The target is a bacterial CGGC domain-containing protein.

Target sequence: MTKVGIIRCEINEFFCPLTSGLRCAEQGTEGFQYYENAQVVGIFTCHCPGNNVGELAKILKSKGAEAIHISTCMFASKNGSGWTLVGGGFCEKCDALMETMHQATGLPCIKGTAHLPNGFTPSIPYT

Starting binder sequence: GKLTAEDIFRLLYYIFMEAENLSEEDYKIIRRILHKYARGEEFTDEDIAQAKAIMDKYGVEYHQ

Predicted starting complex, target first:
């Protein structure tokens, strides 16, 4: 029911088709746990350093996105069998990109899709 | 065979996503090299040396 956009990292795009993230959105799990379910209205790849991410966010909003989710691998990485925030993910600028997108659209920007790190709680998207 | 830029990218991506106990410094080095490849920039000798050192440190075999 809730319409969302996803921003992923260009590094992630080389090998990840977002299958788990799309399933989690459909099921309202992991990064999408505060929705009953979510419809992904679009996916954009952030190309480092992300100079146009505000424009991408505006497009997602124009397609009906009510929130923008940052893929988990942008801010977290796998450590053994789990995921961790230690060392971060592919993106060193995740918070700055999220602020830029929020400033451009007014939409909540939420860290997380699939594979949330242990103990990580995503932000509530209805603030 | 020879260790290509694509091989380096795939092996470092694997290390970034799968290795245990990566140091903060190694995360930063890997991120830099992965992004350099994604932008289409050629690796310098320094980039290749750093990539090989990381592969050795985390036990990933390569044949070069």
């Amino acid at each position: 029911m809730t319409k969302v956009g996803i921003i992923r990292c260009e590094i992630n795009e080389f090998f990840c088709p977002l299958t788990s993230g799309l399933r989690c959105a459909e099921q309202g799990t992991e990064g999408f746990q505060y929705y009953e379910n979510a419809q992904v209205v679009g996916i954009f790849t952030c190309h480092c350093p992300g100079n146009n991410v505000g424009e991408l966010a505006k497009i997602l909003k124009s397609k009906g996105a009510e929130a923008i989710h940052i893929s988990t691998c942008m801010f977290a990485s796998k450590n053994g069998s789990g995921w961790t925030l230690v060392g971060g993910g592919f993106c060193e600028k995740c918070d700055a990109l999220m602020e830029t997108m929020h400033q451009a659209t007014g939409l909540p920007c939420i860290k997380g899709t699939a594979h949330l790190p242990n103990g990580f709680t995503p932000s509530i998207p209805y603030t | 065979g020879k260790l290509t830029a694509e091989d380096i990218f795939r092996l470092l991506y694997y290390i970034f996503m799968e290795a245990e106990n990566l140091s903060e410094e190694d995360y930063k080095i890997i991120r830099r090299i992965l992004h350099k490849y994604a932008r289409g920039e050629e690796f310098t000798d320094e980039d290749i040396a750093q990539a090989k050192a990381i592969m050795d440190k985390y036990g990933v075999e390569y044949h070069q």

Every structure here is computed, and every statement about binding is a prediction drawn from a modelled interface, not a measurement.

Q: What happens when the binder takes two mutations, phenylalanine 9 to methionine and arginine 31 to glutamate?

A: Predicted binding is much weaker, and the parent sequence stays. In the first helix, Phe9 lies against the target's Ile11, Phe14 and Phe15. In the second, Arg31 hydrogen-bonds to the backbone of the target's Gly87 and Gly89, touches Phe90 and forms a salt bridge with Glu92. The mutant cannot be placed reliably. Glutamate would face a like charge and could not donate those hydrogen bonds, but the lost ring may also matter.

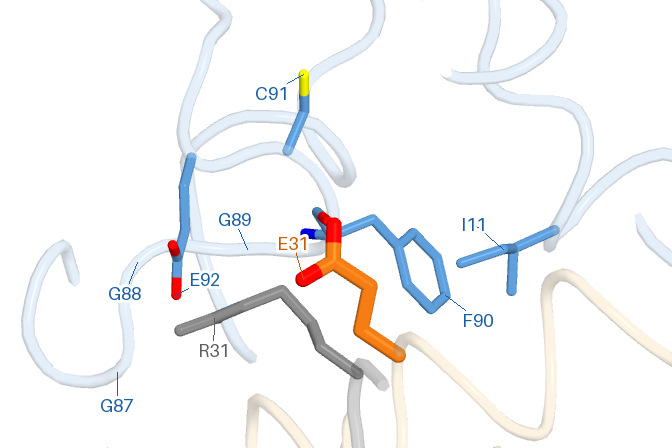
Arginine 31 to glutamate, with the old side chain in gray, the new one in orange and target residues, including Gly87, Gly89 and Glu92, in blue. Throughout, dashed lines are the polar contacts of just the one model drawn; the discussion ignores those that don't recur across predictions.

Q: How does the binder respond to changing tyrosine 13 to asparagine?

A: The modelled interaction gets far weaker, so the mutation is dropped. Tyr13, in the first helix, rests on the target's Ile11, Phe15 and Phe90. With asparagine, no dependable binding arrangement emerges. A short polar side chain probably cannot cover this hydrophobic patch as a ring does.

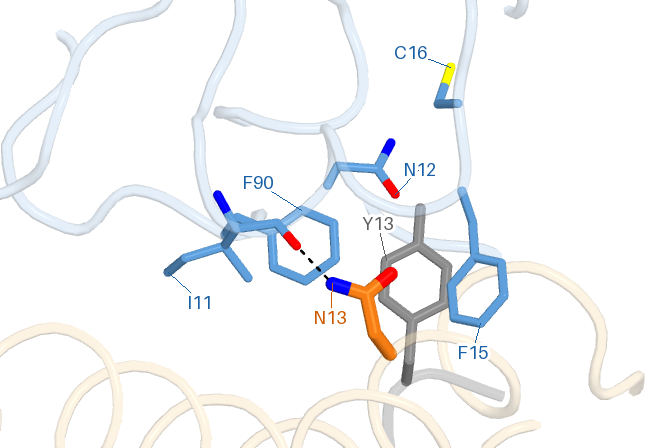
Tyrosine 13 to asparagine, near the target's Ile11, Phe15 and Phe90.

Q: What about glutamate 61 to proline, in the loop near the binder's C-terminus?

A: Predicted binding is essentially unchanged, and the parent sequence keeps its glutamate. Neither residue makes lasting contact with the target, which likely explains why losing a charge and stiffening the backbone matter so little here.

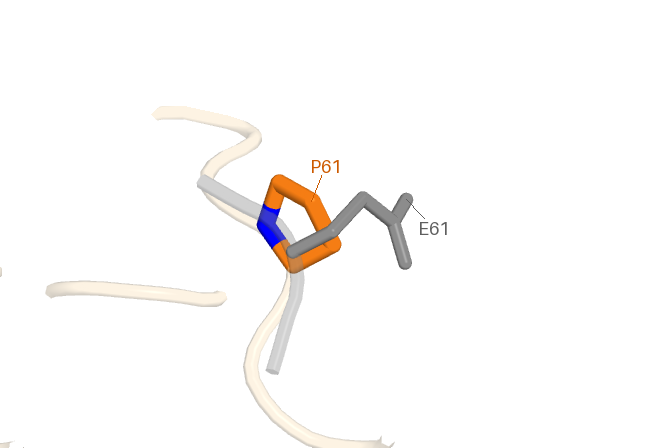
Glutamate 61 to proline, with no target residue close enough to be drawn.

Q: What follows from phenylalanine 16 to tryptophan together with asparagine 21 to glycine?

A: The modelled interaction gets stronger, and this design becomes the parent sequence. Trp16, in the first helix, meets the same target residues as phenylalanine did, Ser77, Gly89 and Phe90, and its larger ring may cover them more fully. In the binder's following loop, Asn21 made a backbone hydrogen bond to the target's Asn79, which Gly21 only grazes in this model. The binder's Met17 also loses touch with the target's Phe90. This design alone cannot divide the credit between the mutations.

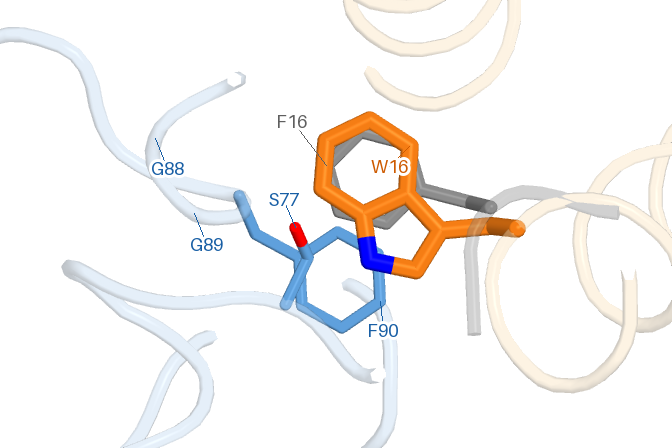
Phenylalanine 16 to tryptophan, beside the target's Ser77, Gly89 and Phe90.

Q: How does arginine 10 to asparagine, in the binder's first helix, affect the interaction?

A: Predicted binding is stronger, and Asn10 joins Trp16 and Gly21 in the parent sequence. The arginine leaned on the target's Phe15, which asparagine hardly reaches. Less contact does not explain the gain, though a long, charged side chain may be a poor neighbour for that nonpolar ring.

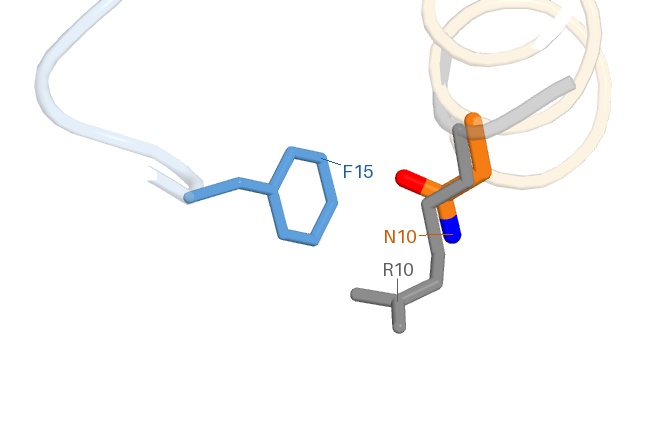
Arginine 10 to asparagine, next to the target's Phe15.

Q: What is the effect of tyrosine 13 to glutamate plus leucine 34 to isoleucine?

A: The modelled interaction weakens sharply, and neither mutation is kept. The binder's Tyr13 and, from the second helix, Leu34 both contact the target's Ile11 and Phe90. The mutant has no trustworthy placement. A charge on this greasy surface is a likely cause, given the result with asparagine at 13, but isoleucine may contribute.

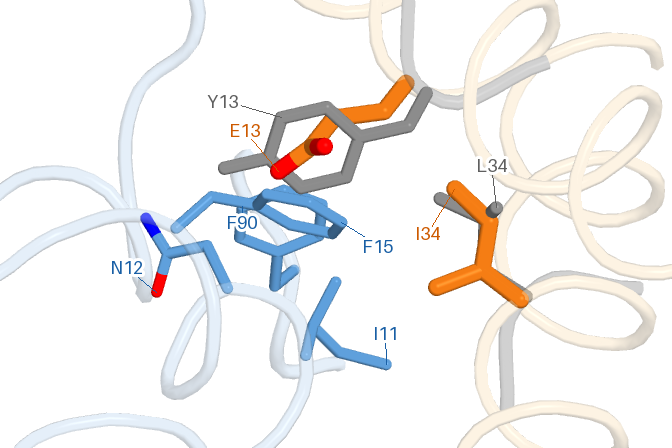
Tyrosine 13 to glutamate and leucine 34 to isoleucine, with the target's Ile11, Phe15 and Phe90.

Q: What does tryptophan 16 to leucine do?

A: It makes predicted binding much weaker, so the parent sequence retains Trp16. With leucine replacing the ring that lay across the target's Ser77, Gly89 and Phe90, the model cannot settle on how the proteins meet. Hydrophobicity alone seems insufficient. Glycine leaves the target's backbone exposed, and a broad, flat ring may suit that surface better than a branched chain.

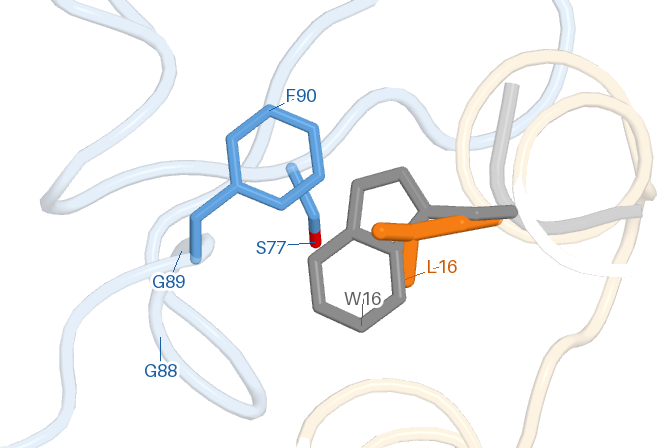
Tryptophan 16 to leucine, facing the target's Ser77, Gly89 and Phe90.

Q: How does a design with glutamate 6 to arginine, tryptophan 16 to phenylalanine and methionine 55 to leucine fare?

A: Its modelled interaction is far weaker, and it is set aside. Binder positions 6 and 55, in the first and third helices, have no consistent target contact before or after. Phe16 keeps tryptophan's partners. The binder's Met17 regains the target's Phe90, while its Tyr27 no longer nestles against the target's Ser77. Position 16 is the natural suspect, although the other mutations could act indirectly.

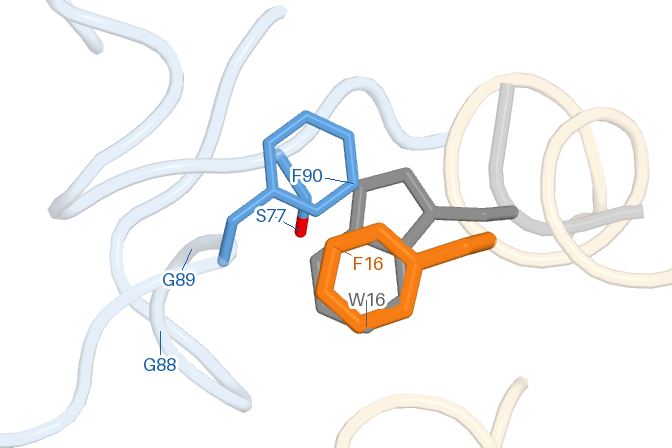
Tryptophan 16 to phenylalanine, near the target's Ser77, Gly89 and Phe90.

Q: And tryptophan 16 to phenylalanine by itself?

A: Predicted binding is again much weaker, and Trp16 stays. Phe16 still touches the target's Ser77, Gly89 and Phe90. The binder even gains contacts, with Met17 reaching the target's Phe90 and His35 hydrogen-bonding to the target's Glu10. Since this mutation stands alone, it shows that tryptophan matters in this parent sequence, presumably through the area it covers.

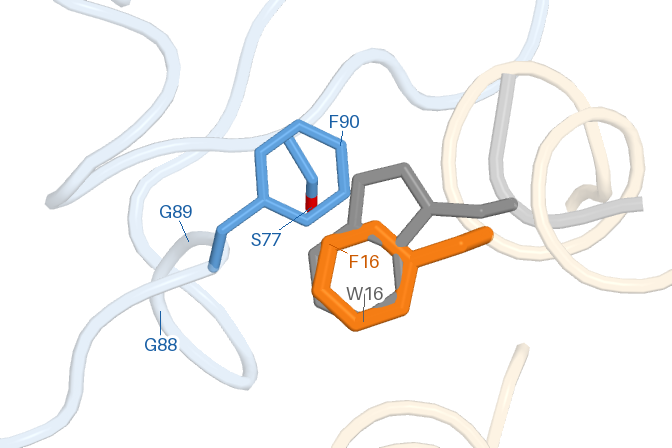
Tryptophan 16 to phenylalanine, with the target's Ser77, Gly88, Gly89 and Phe90.

Q: What if asparagine 10 to arginine accompanies tryptophan 16 to phenylalanine?

A: The modelled interaction gets much weaker, leaving the parent sequence in place. The binder's Arg10 returns to the target's Phe15, and Phe16 has its usual partners. Met17 and His35 of the binder gain the same contacts as in the previous design, while Tyr27 loses its packing against the target's Ser77. Each reversal goes against an earlier single-mutation comparison, and the added contacts do not compensate.

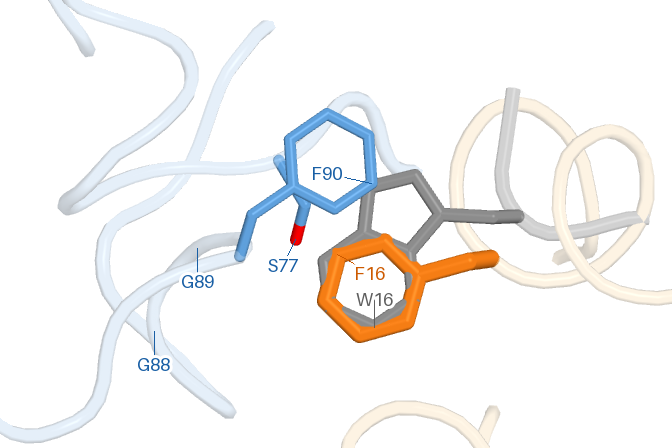
Tryptophan 16 to phenylalanine, shown against the target's Ser77, Gly89 and Phe90.

Q: What comes of combining tryptophan 16 to phenylalanine, tyrosine 27 to arginine and histidine 63 to proline?

A: Far weaker predicted binding results, and none of these is carried forward. Phe16 touches the target's Gly89 and Phe90 but loses Ser77. In the second helix, Arg27 keeps tyrosine's hydrogen bond to the target's Ser77 and its contact with Gly87, though it fits less closely against Ser77. Binder position 63 stays clear of the target. The binder's Met17 regains the target's Phe90, but Gly21 loses a backbone hydrogen bond to the target's Asn79 that it makes in the current parent sequence. Because Phe16 alone causes a large drop, this says little about Arg27.

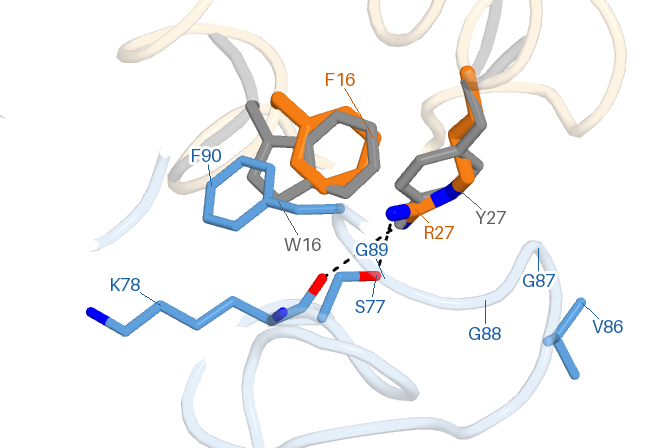
Tyrosine 27 to arginine and tryptophan 16 to phenylalanine, around the target's Ser77, Gly87, Gly89 and Phe90.

Q: How do tryptophan 16 to tyrosine and leucine 34 to methionine work together?

A: The modelled interaction becomes much weaker, and both are discarded. Tyr16 hydrogen-bonds to the target's Ser77 and touches Phe90 but misses Gly89. Met34 keeps leucine's partners, the target's Ile11 and Phe90. Other contacts shift: the binder's Tyr27 trades its hydrogen bond to the target's Ser77 for one to the Lys78 backbone, and its Glu18 loses a salt bridge with that lysine. The result fits a need for the larger ring at 16, though methionine's share is unknown.

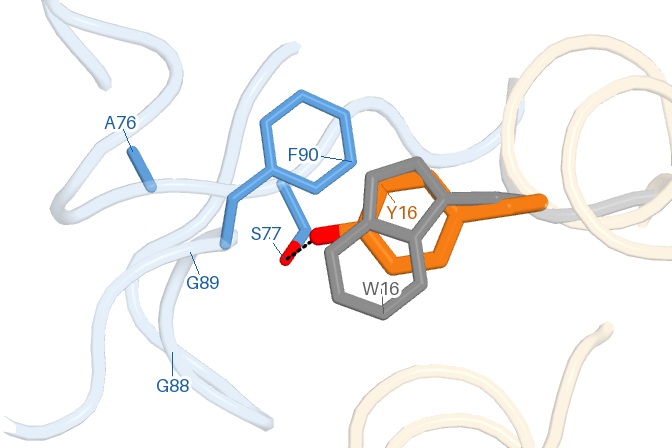
Tryptophan 16 to tyrosine, beside the target's Ser77, Gly89 and Phe90.

Q: What happens with glutamate 18 to tyrosine, in the binder's first helix?

A: Predicted binding is weaker, so Glu18 remains. Its carboxylate forms a salt bridge with the target's Lys78, whereas the neutral tyrosine only brushes that residue. The binder's Tyr27 gains a hydrogen bond to the Lys78 backbone, apparently too little to replace the charge pair.

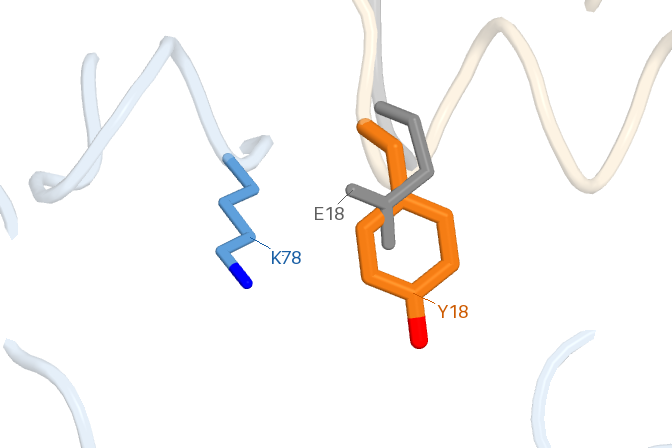
Glutamate 18 to tyrosine, next to the target's Lys78.

Q: What is the result of glutamate 20 to aspartate, leucine 34 to isoleucine and alanine 38 to leucine?

A: The modelled interaction gets far weaker, and the parent sequence is unchanged. In the binder's loop, Glu20 rested on the target's Gly80, while the shorter Asp20 just skims Asn79 and Gly80. Ile34 keeps the target's Ile11 but loses Phe90. Leu38, in the second helix, adds the target's Ile11 to alanine's contact with Glu10. Among other shifts, the binder's Phe9 leaves the target's Phe14, and the Glu18 salt bridge breaks. Extra bulk at 38 may displace the binder, but no mutation can be blamed individually.

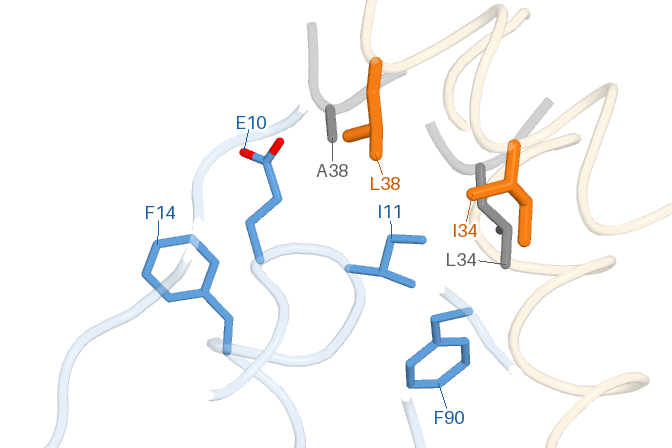
Alanine 38 to leucine and leucine 34 to isoleucine, with the target's Glu10, Ile11, Phe14 and Phe90.

Q: What about tyrosine 27 to phenylalanine, arginine 31 to isoleucine and leucine 34 to isoleucine, all in the second helix?

A: Predicted binding is much weaker, and the design is dropped. It yields no reliable bound arrangement. Phe27 lacks the hydroxyl that bonded to the target's Ser77, and Ile31 can replace neither arginine's hydrogen bonds to the target's Gly87 and Gly89 nor its salt bridge with Glu92. Losing these polar links plausibly matters, as may the altered shape at 34, beside the target's Ile11 and Phe90.

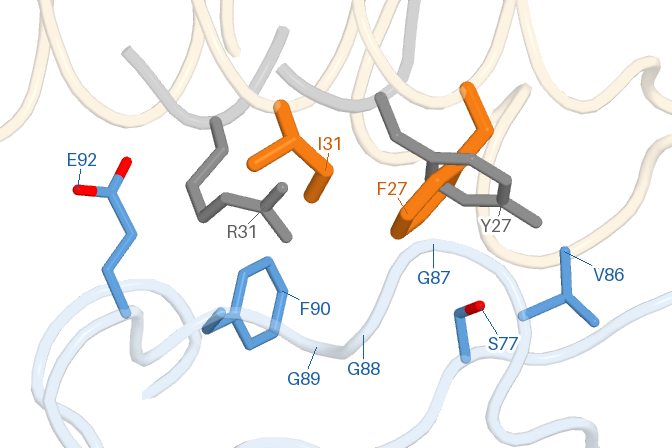
Tyrosine 27 to phenylalanine and arginine 31 to isoleucine, near the target's Ser77, Gly87, Gly89 and Glu92.

Q: How does the binder do with phenylalanine 9 to valine, glutamate 20 to leucine and alanine 38 to valine?

A: The modelled interaction gets weaker, and these mutations are not kept. Val9 retains the target's Phe15 but loses Phe14, and Leu20 makes only glancing contact with the target's Asn79 and Gly80. Val38 reaches the target's Ile11 and Phe14 as well as Glu10. Meanwhile, the binder's Met17 gains the target's Lys78, Tyr13 loses the target's Ile11, and Gly21 loses its bond to the target's Asn79. The gains seem not to offset the losses, though the causes cannot be separated.

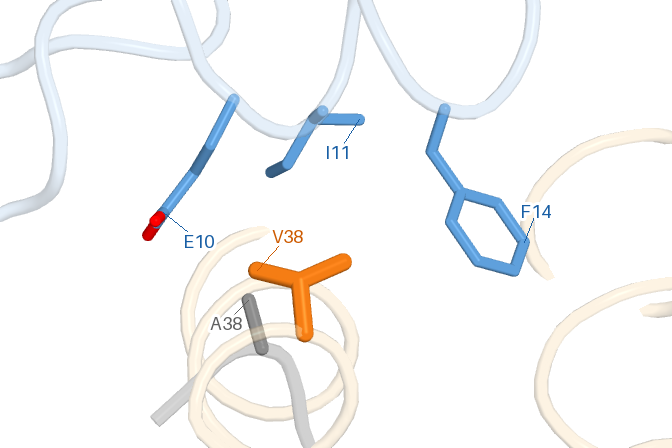
Alanine 38 to valine, among the target's Glu10, Ile11 and Phe14.

Q: What do leucine 22 to valine, glutamate 24 to proline and tyrosine 27 to arginine produce?

A: Predicted binding is stronger, and this design becomes the parent sequence. Binder loop position 22 has no regular target contact either way. Early in the second helix, where proline is often tolerated, Pro24 sits against the target's Gly87, whereas glutamate scarcely reached Val86. Arg27 preserves tyrosine's contacts with the target's Ser77 and Gly87, including the Ser77 hydrogen bond, and adds a bond to the Lys78 backbone. Either new contact could help, but the credit belongs to the set.

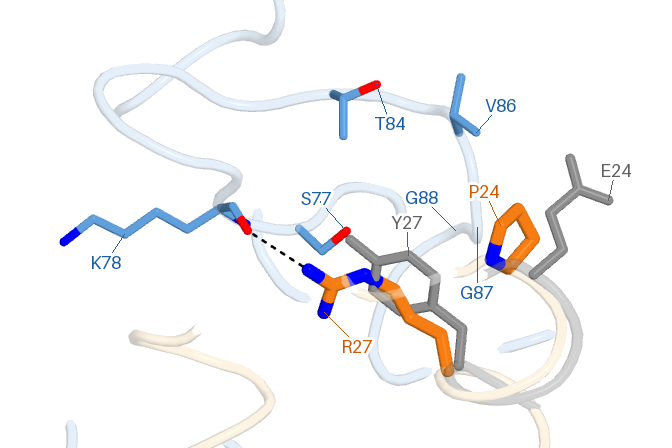
Tyrosine 27 to arginine and glutamate 24 to proline, beside the target's Ser77, Lys78, Val86 and Gly87.

This design is the best overall, with a confidently modelled interface and far stronger predicted binding than the starting binder. It carries Asn10, Trp16, Gly21, Val22, Pro24 and Arg27.

Final binder sequence: GKLTAEDIFNLLYYIWMEAEGVSPEDRKIIRRILHKYARGEEFTDEDIAQAKAIMDKYGVEYHQ

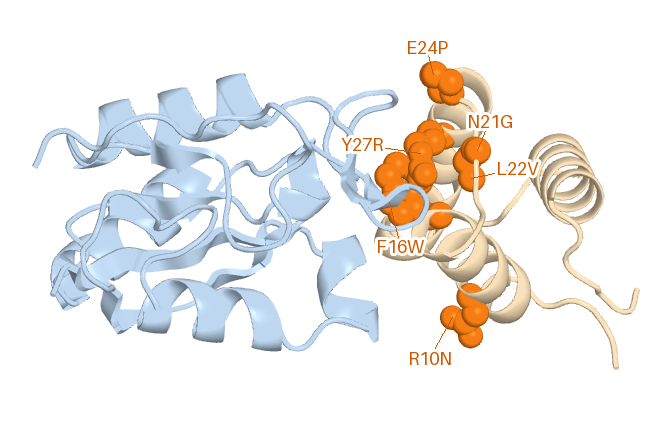
The whole final complex, with the target in pale blue, the binder in pale orange and side chains that differ from the start as orange spheres.

Against this target, the predictions favor a hydrophobic centre bordered by polar links. The clearest preferences are for the binder's Tyr13 over the target's Ile11, Phe15 and Phe90, Trp16 across the target's Ser77, Gly89 and Phe90, and an acidic Glu18 opposite the target's Lys78. Asparagine is favored over arginine at binder position 10.

Other preferences are less certain because their mutations came in groups. The best model uses the binder's Arg31 to engage the target's glycine-rich loop and Glu92, a hydrogen-bonding side chain at 27 for the target's Ser77, and Pro24 against the target's Gly87. The binder's Phe9, Leu34 and small Ala38 meet the target's Phe14, Ile11 and Glu10, respectively, while Glu20 and Gly21 follow the target's Gly80 and Asn79. Met17, His35 and Tyr37 of the binder also contact the target but were never varied.

The predictions argue against short polar or charged residues at binder position 13, smaller side chains at 16 and loss of the charge at 18. More tentatively, they discourage replacing Phe9, Glu20, Arg31 or Leu34, or enlarging Ala38.